Minibinder design against a bacterial Lrp/AsnC family regulator

A binder for this site has to cover a set of strands on which hydrophobic and aromatic side chains sit among charged ones, next to a loop rich in aspartate. The chemical problem is to shield the greasy parts from water while leaving the polar groups either solvated or suitably paired. The target is a bacterial transcriptional regulator of the Lrp/AsnC family, possibly just one domain of it, and the binder is a helical minibinder of 87 residues. The structures and all changes in binding described here come from a computer model that assesses predicted interfaces, and none has been measured.

Target sequence: MNNYITIMYTNISREEQLSEVSACLSVFTDINDWTIDFGDIDKVLRISSRKEIDGQVSNALREVGLMSTVKEVFPC

Starting binder sequence: MSDDELIRRFVKDKENAEEFIRVMREILEGRYKGMSEEEFVNKLRILARIARRDGMSAEEASMLLRMFFPGRRQVELVKRVVREVLQ

This is the structural model for those sequences.
């Protein structure tokens, strides 16, 4: 059983954007949980998942106009 | 897998894991209340000492902490603390 922590730096700066992020990420059944750190300058999106999903998530966010950069994927 | 389960995969001793989880929760709650950088670093030192007591390598401790504190400044602080405490 594999687990991955995916770290993305984003421009997701407002709590009002959480519903859009949630809708975007809800299609990925392999995501266990995700959070955004609004208190951090990098606006880090942290995703726990059963599979590597960084490419697909990056594409999905871009389609709704949200910027993200994958910084690290931890297999754990 | 929950964050608590992730911690328990790295922190082998049961009491060490529960202490690590408790300190982690203190950090998360403190950040909502405006925790200073000095306060954050002090908490990171506590986490690193628990990791050391548990027999964790510096590499493993750094990886675990970066999974929870991955911003650029946070990573800098994590690396410094791990170097101070585990190396």
């Amino acid at each position: 059983m594999n687990n991955y922590i995916t770290i993305m730096y984003t421009n997701i700066s407002r709590e009002e954007q959480l519903s859009e992020v949630s809708a975007c990420l809800s299609v990925f059944t392999d995501i266990n949980d995700w959070t955004i750190d609004f208190g951090d300058i990098d606006k880090v999106l942290r995703i726990s998942s059963r599979k590597e999903i960084d490419g697909q998530v990056s594409n999905a966010l871009r389609e709704v106009g949200l910027m993200s950069t994958v910084k690290e994927v931890f297999p754990c | 897998m929950s964050d608590d389960e992730l911690i328990r995969r790295f922190v082998k001793d049961k009491e060490n894991a529960e202490e690590f989880i408790r300190v982690m929760r203190e950090i998360l709650e403190g950040r909502y209340k405006g925790m200073s950088e000095e306060e954050f670093v002090n908490k990171l030192r506590i986490l690193a000492r628990i990791a050391r007591r548990d027999g964790m390598s510096a590499e493993e401790a750094s990886m675990l902490l970066r999974m929870f504190f991955p911003g650029r400044r946070q990573v800098e602080l994590v690396k410094r603390v791990v170097r101070e405490v585990l190396q």

In the starting model, helix 1 of the binder lays Met1 on target Asn3 and Leu6 on target Ile5 and Cys76, while its Asp3 forms a salt bridge with target Arg46. From helix 2, Arg31 pairs with target Asp37. Helix 4 covers target Phe74 with Met63, Arg66 and Met67, and rests Phe68 on target Arg46. A loop then carries binder Pro70 past target Ile7 and Val44 and leads into helix 5, where Arg72 meets target Tyr9 and Asp42.

All substitutions are in the binder. Each variant is built on and compared with the template, meaning the best design so far, which at first is the starting sequence.

Arg31→Met + Pro70→Ile is predicted to bind much more weakly. In the template, Arg31 bridges to target Asp37, while loop residue Pro70 sits on target Ile7 and Val44 and makes a backbone hydrogen bond to target Tyr9. The variant cannot be placed reliably on the target, so its contacts are unknown. Methionine removes a charge and isoleucine puts a branched side chain in the loop, and either could be responsible.

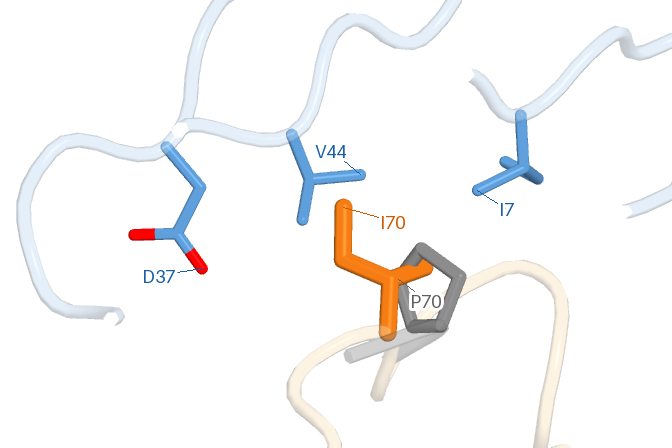
Pro70→Ile is shown with target Ile7, Asp37 and Val44, with the old side chain in gray, the new one in orange and target residues in blue. Each close-up shows one of several predicted models, with close polar atoms joined by dashes; a bond that most other predictions lack is treated as absent in the text.

With Gly71→Ser, the binder is predicted to bind more tightly. The loop glycine only grazes target Tyr9, Asp40, Asp42 and Val44. Serine packs against the two aspartates and hydrogen-bonds to Asp40. A plausible reading is that a small side chain fills space that glycine leaves empty, without bringing a charge to this acidic spot. The variant becomes the template.

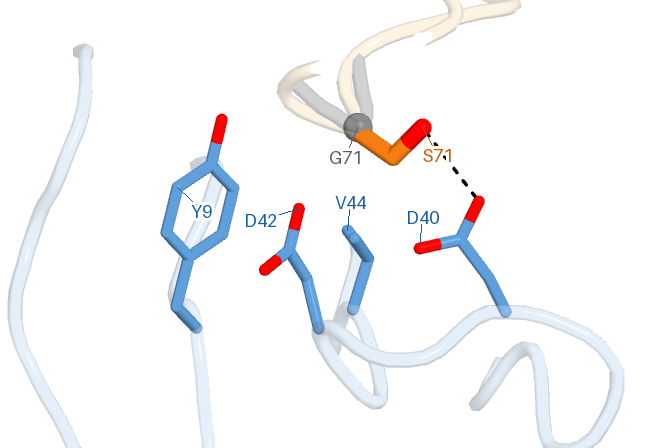
Gly71→Ser is shown with target Tyr9, Asp40, Asp42 and Val44.

The pair Arg31→Asn + Arg66→Lys is predicted to bind far more weakly. Asn31 makes no lasting contact in place of the salt bridge to target Asp37. On helix 4, Lys66 still lies on target Phe74 but, despite its charge, does not keep the arginine's bridge to target Glu72. Binder Phe68 also comes away from target Arg46. The lost charge pairs are a likely cause, though this variant cannot say which matters more.

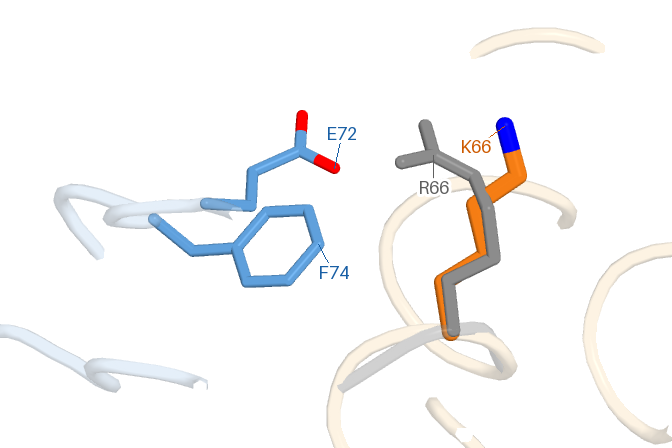
Arg66→Lys is shown with target Glu72 and Phe74.

Pro70→Gly gives a variant that is predicted to bind more tightly. Glycine gives up the proline's packing on target Ile7 and Val44 but retains the backbone hydrogen bond to target Tyr9, and binder Met67 now reaches target Ile5. Removing the ring may let the loop and the end of helix 4 settle more comfortably on the strands. The template now carries Gly70 and Ser71.

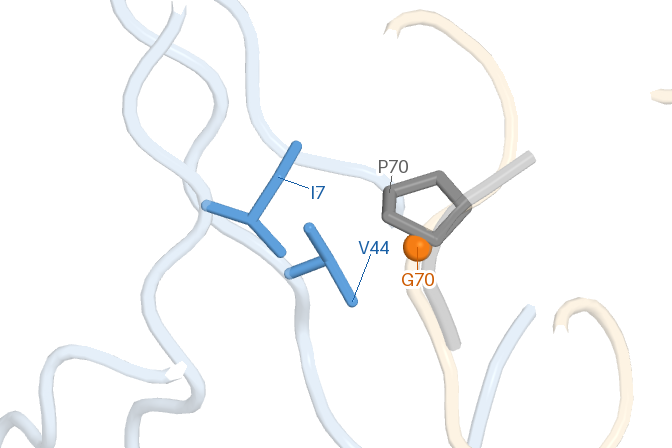
Pro70→Gly is shown with target Ile7 and Val44.

Arg66→Asn leaves predicted binding about the same. The arginine's salt bridge to target Glu72 and its packing on target Phe74 both go, and the shorter asparagine merely brushes target Ile7 and Phe74. An exposed ion pair often gains little over contact with water, which may apply here. This casts suspicion on position 31 in the earlier Arg31→Asn + Arg66→Lys variant, without proving it. The template keeps Arg66.

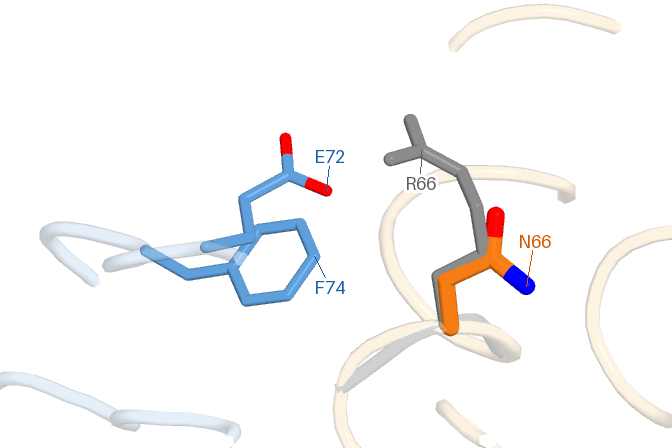
Arg66→Asn is shown with target Glu72 and Phe74.

Ser71→Ala is predicted to bind about as tightly as the template. Alanine still packs on target Asp40, but loses the hydrogen bond to it and the packing on target Asp42. The hydroxyl therefore seems dispensable, and the advantage over glycine may come mostly from having a small side chain at all. Serine stays.

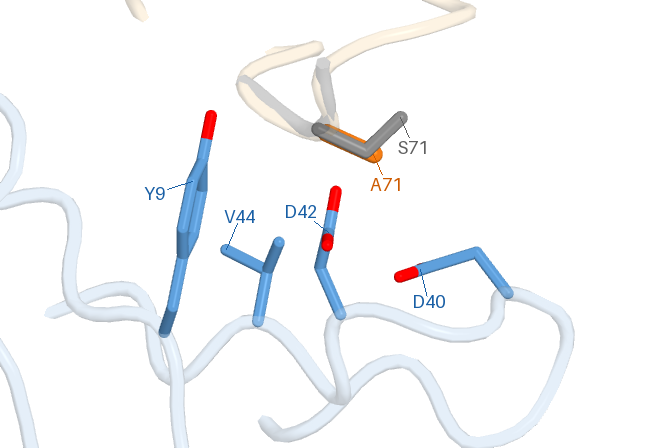
Ser71→Ala is shown with target Tyr9, Asp40, Asp42 and Val44.

After Ser71→Phe, the binder is predicted to bind much more weakly. The serine sits close against target Asp40 and Asp42, and with phenylalanine no dependable arrangement of the complex emerges. The ring is probably too large for the space, and it would be a poor replacement for water around the carboxylates.

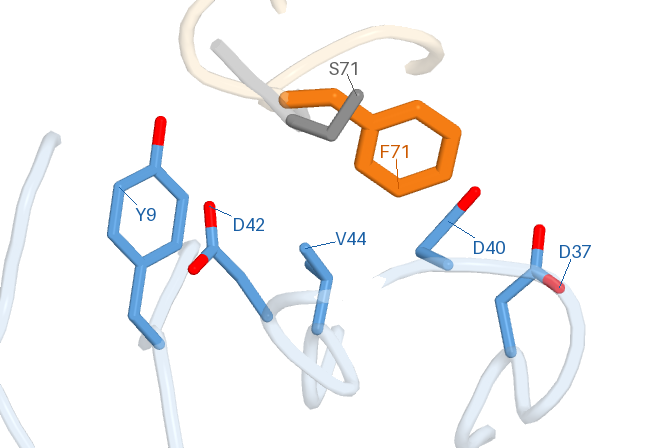
Ser71→Phe is shown with target Tyr9, Asp37, Asp40, Asp42 and Val44.

The Gly70→Gln variant is predicted to bind far more weakly. Glycine holds target Tyr9 through its backbone, whereas the glutamine variant has no trustworthy bound structure. A long polar side chain may find neither room nor hydrogen-bonding partners beside target Ile7 and Val44, where even the compact proline fares worse than glycine.

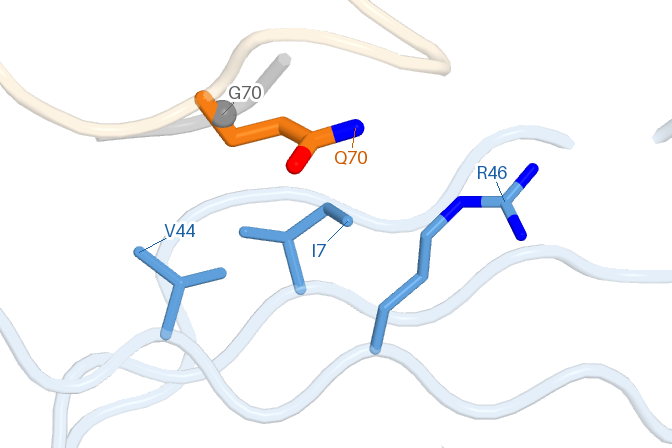
Gly70→Gln is shown with target Ile7, Val44 and Arg46.

Ser71→Asp yields a binder predicted to bind much more weakly. The model finds no convincing placement, so nothing can be said about what replaces the serine's contacts with target Asp40 and Asp42. Aspartate is only modestly larger than serine, which makes repulsion from those two carboxylates a likely explanation, perhaps with some crowding.

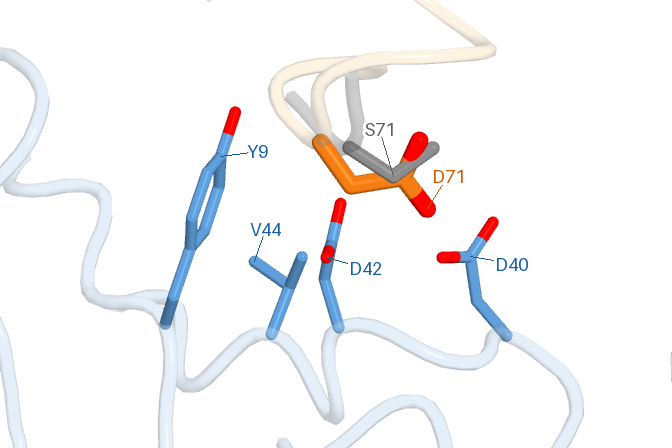
Ser71→Asp is shown with target Tyr9, Asp40, Asp42 and Val44, with the variant laid onto the earlier design's pose.

Arg9→Leu makes no appreciable difference to predicted binding. This helix 1 arginine only skims target Cys76, and leucine makes no persistent contact. Binder Met1 and Met67 both slip off target Cys76, and Met67 also leaves target Ile5. These losses carry no evident cost, so the individual contacts may be marginal. The substitution is not carried forward.

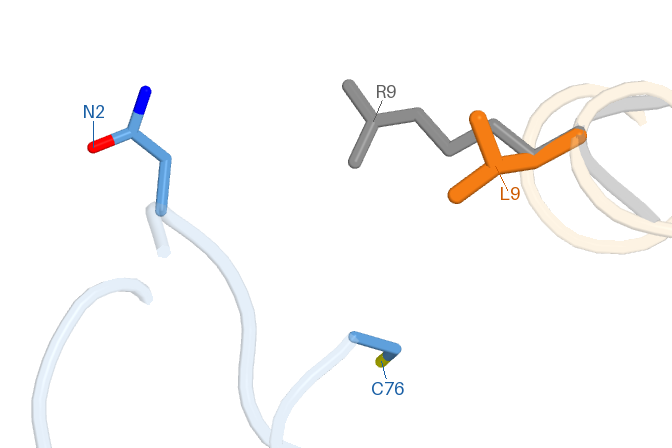
Arg9→Leu is shown with target Asn2 and Cys76.

With Gln74→Phe in helix 5, the design is predicted to bind more weakly. The glutamine is in faint contact with target Asp37 and Asp40, and the phenylalanine just grazes Asp37. So small a change in contacts does not explain the result, although a nonpolar ring is presumably a poorer neighbour for these acids than an amide.

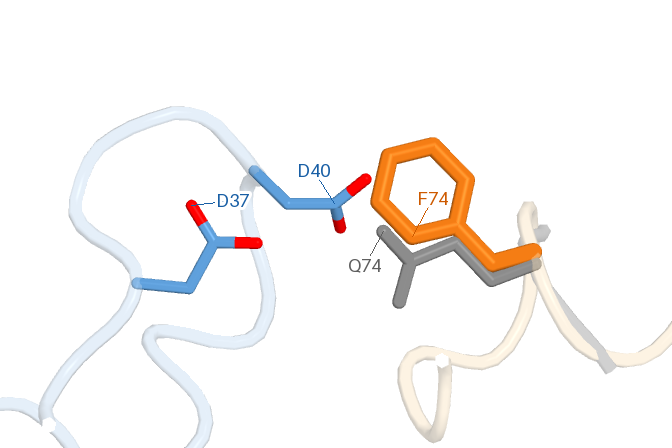
Gln74→Phe is shown with target Asp37 and Asp40.

For Gly70→Ala, predicted binding is essentially unchanged. Alanine preserves the backbone hydrogen bond to target Tyr9 and adds packing on target Ile7, while binder Met67 loses touch with target Ile5. The gain and loss may offset each other. The position appears to need smallness more than glycine's particular flexibility, and the template retains Gly70.

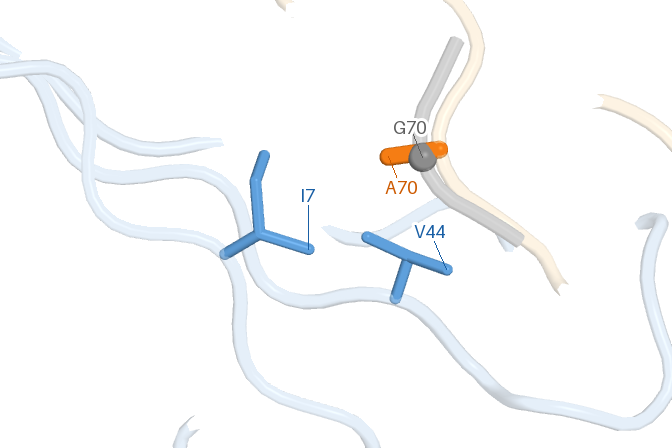
Gly70→Ala is shown with target Ile7 and Val44.

Phe10→Met is predicted to bind neither more tightly nor more weakly. Neither side chain at this helix 1 position holds a contact with the target, and both are hydrophobic, which fits the neutral result. Binder Met1 again leaves target Cys76 and binder Met67 leaves target Ile5, without apparent penalty. Phe10 remains.

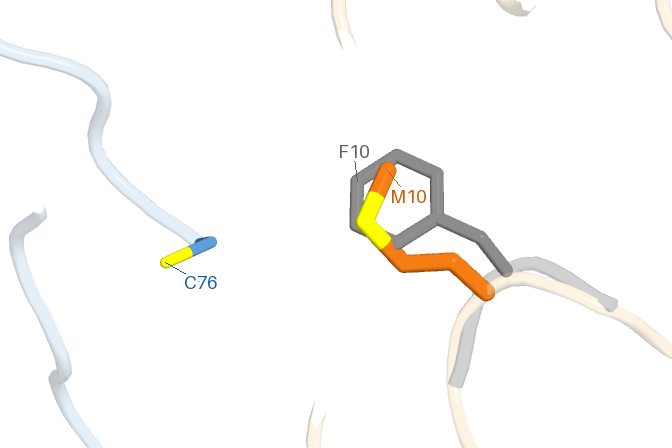
Phe10→Met is shown with target Cys76.

Gln74→Lys + Glu76→Lys, both in helix 5, is predicted to bind more tightly. Where glutamine hardly reaches target Asp37 and Asp40, Lys74 forms salt bridges with both, and binder Arg73 now pairs with Asp40 too. Position 76 has no stable target contact before or after, but reversing its charge could strengthen the helix's attraction to the acidic patch. Positive charge appears to suit this region, though the two contributions cannot be separated. Both lysines enter the template.

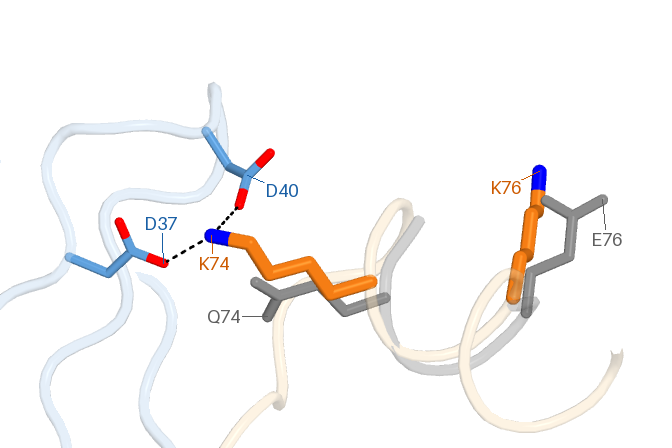
Gln74→Lys + Glu76→Lys is shown with target Asp37 and Asp40.

On this template, Ser71→Tyr is predicted to bind far more weakly. The serine's snug fit against target Asp40 and Asp42 gives way to a complex that cannot be modelled with confidence. Tyrosine has a hydroxyl, as serine does, yet it behaves like phenylalanine, which points to the bulk of the ring as the problem.

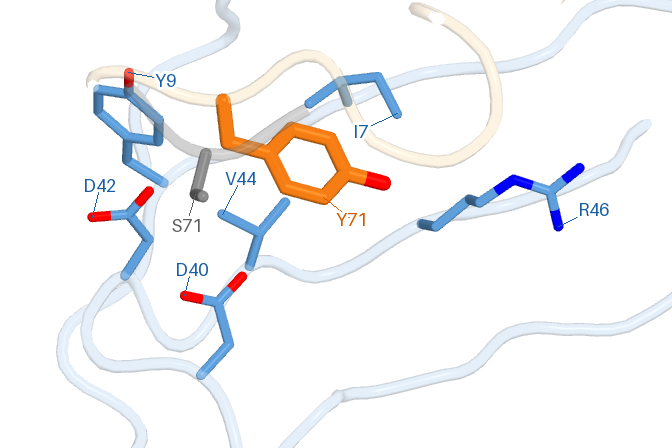
Ser71→Tyr is shown with target Ile7, Tyr9, Asp40, Asp42, Val44 and Arg46.

Arg72→Gly + Arg73→Thr produces a variant predicted to bind much more weakly. In the template, Arg72 lies on target Tyr9 and holds target Asp42 by a salt bridge and a backbone hydrogen bond, while Arg73 bridges to target Asp40. Gly72 is left barely in reach of Tyr9 and Asp42, and Thr73 only brushes Asp42. Further off, binder Arg31 loses target Asp37 and binder Met1 loses target Cys76. Stripping positive charge from the start of helix 5 probably loosens the grip on the acidic loop, and glycine may also fray the helix. Neither arginine is tested alone.

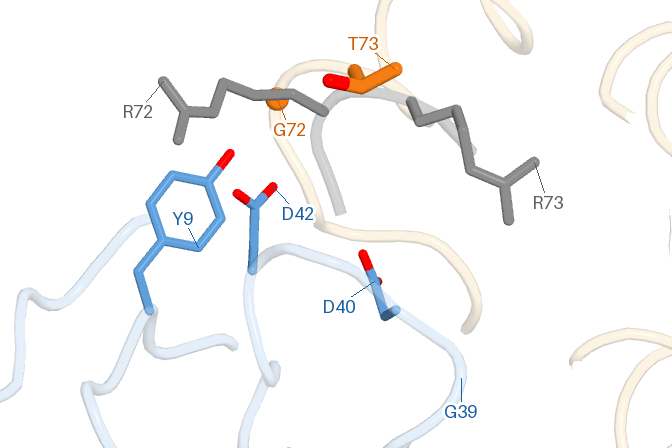
Arg72→Gly + Arg73→Thr is shown with target Tyr9, Gly39, Asp40 and Asp42.

Leu6→Ser + Met67→Ala is predicted to bind far more weakly. Leu6 of helix 1 and Met67 of helix 4 together cover target Ile5 and Cys76. Ser6 merely grazes target Asn3, and Ala67 keeps only the packing on target Phe74 and the backbone hydrogen bond to target Arg46. Binder Met1 and Arg9 also lose target Cys76, and binder Arg31 loses its bridge to target Asp37. Binder Arg72 gains packing on target Asp42, evidently too little to compensate. Uncovering the hydrophobic patch is the likely cause, with each substitution's share unknown.

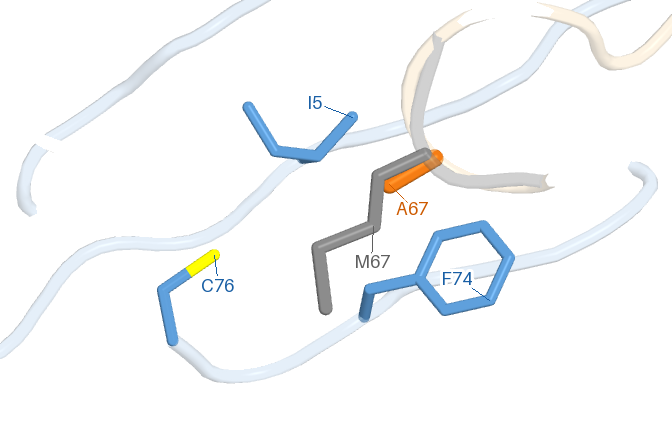
Met67→Ala is shown with target Ile5, Phe74 and Cys76.

With Leu6→Ile, predicted binding stays level with the template. Isoleucine packs on target Ile5 and Cys76 as leucine does, and only the contact between binder Met1 and target Cys76 disappears. The patch seems to accept either shape of a hydrophobic side chain this size. Leu6 is kept.

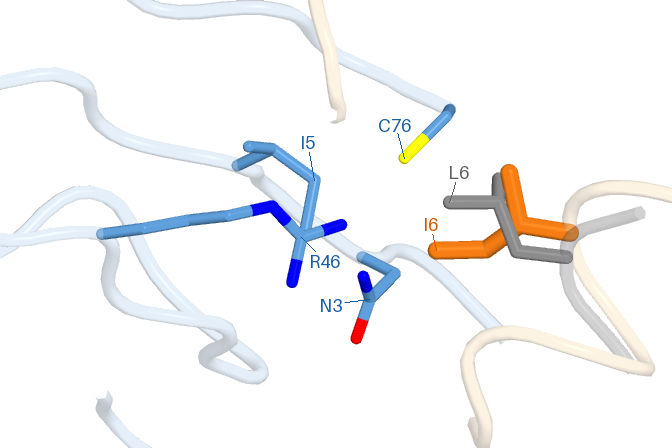
Leu6→Ile is shown with target Asn3, Ile5, Arg46 and Cys76.

The combination Arg66→Gly + Ser71→Asn is predicted to bind much more weakly. Arg66 had engaged target Glu72 and Phe74, and Ser71 target Asp40 and Asp42, but the variant has no reliable bound structure. Asparagine is tolerated at 66, so losing the arginine's contacts is unlikely to be the whole cause. Glycine could destabilise helix 4, asparagine could be too large at 71, or both.

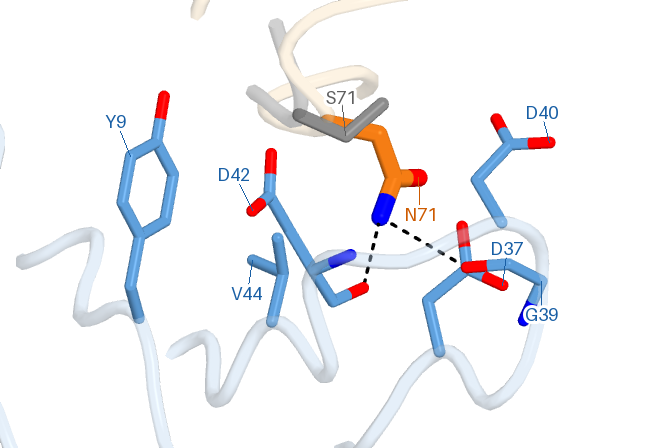
Ser71→Asn is shown with target Tyr9, Asp37, Gly39, Asp40, Asp42 and Val44.

The best design overall carries Pro70→Gly + Gly71→Ser + Gln74→Lys + Glu76→Lys. It is predicted to bind much more tightly than the starting binder, and its interface is modelled with confidence.

Final binder sequence: MSDDELIRRFVKDKENAEEFIRVMREILEGRYKGMSEEEFVNKLRILARIARRDGMSAEEASMLLRMFFGSRRKVKLVKRVVREVLQ

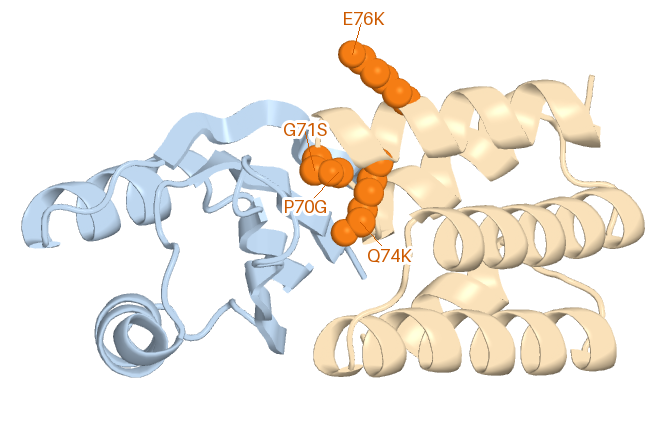
The whole final complex is shown with the target in pale blue, the binder in pale orange and the side chains that differ from the start as orange spheres.

For this target, the predictions favor hydrophobic cover on the strands and positive charge facing the acids. Over target Ile5, Phe74 and Cys76, they favor substantial nonpolar side chains: leucine or isoleucine at binder position 6, with methionine at 67. Facing target Asp37, Asp40 and Asp42, they favor Arg72, Arg73 and the Lys74 and Lys76 pair, and probably Arg31, although the evidence for all of these comes from paired substitutions. Between the two regions, the binder loop does best with very small residues, glycine or alanine at 70 and serine or alanine at 71. Positions 9, 10 and 66 each tolerate a single substitution, while Met1, Asp3, Met63 and Phe68 touch the target but are untested. The predictions argue against glutamine at 70, an aromatic ring or negative charge at 71, phenylalanine at 74, shrinking 6 and 67 together, and removing the pair of arginines that begins helix 5.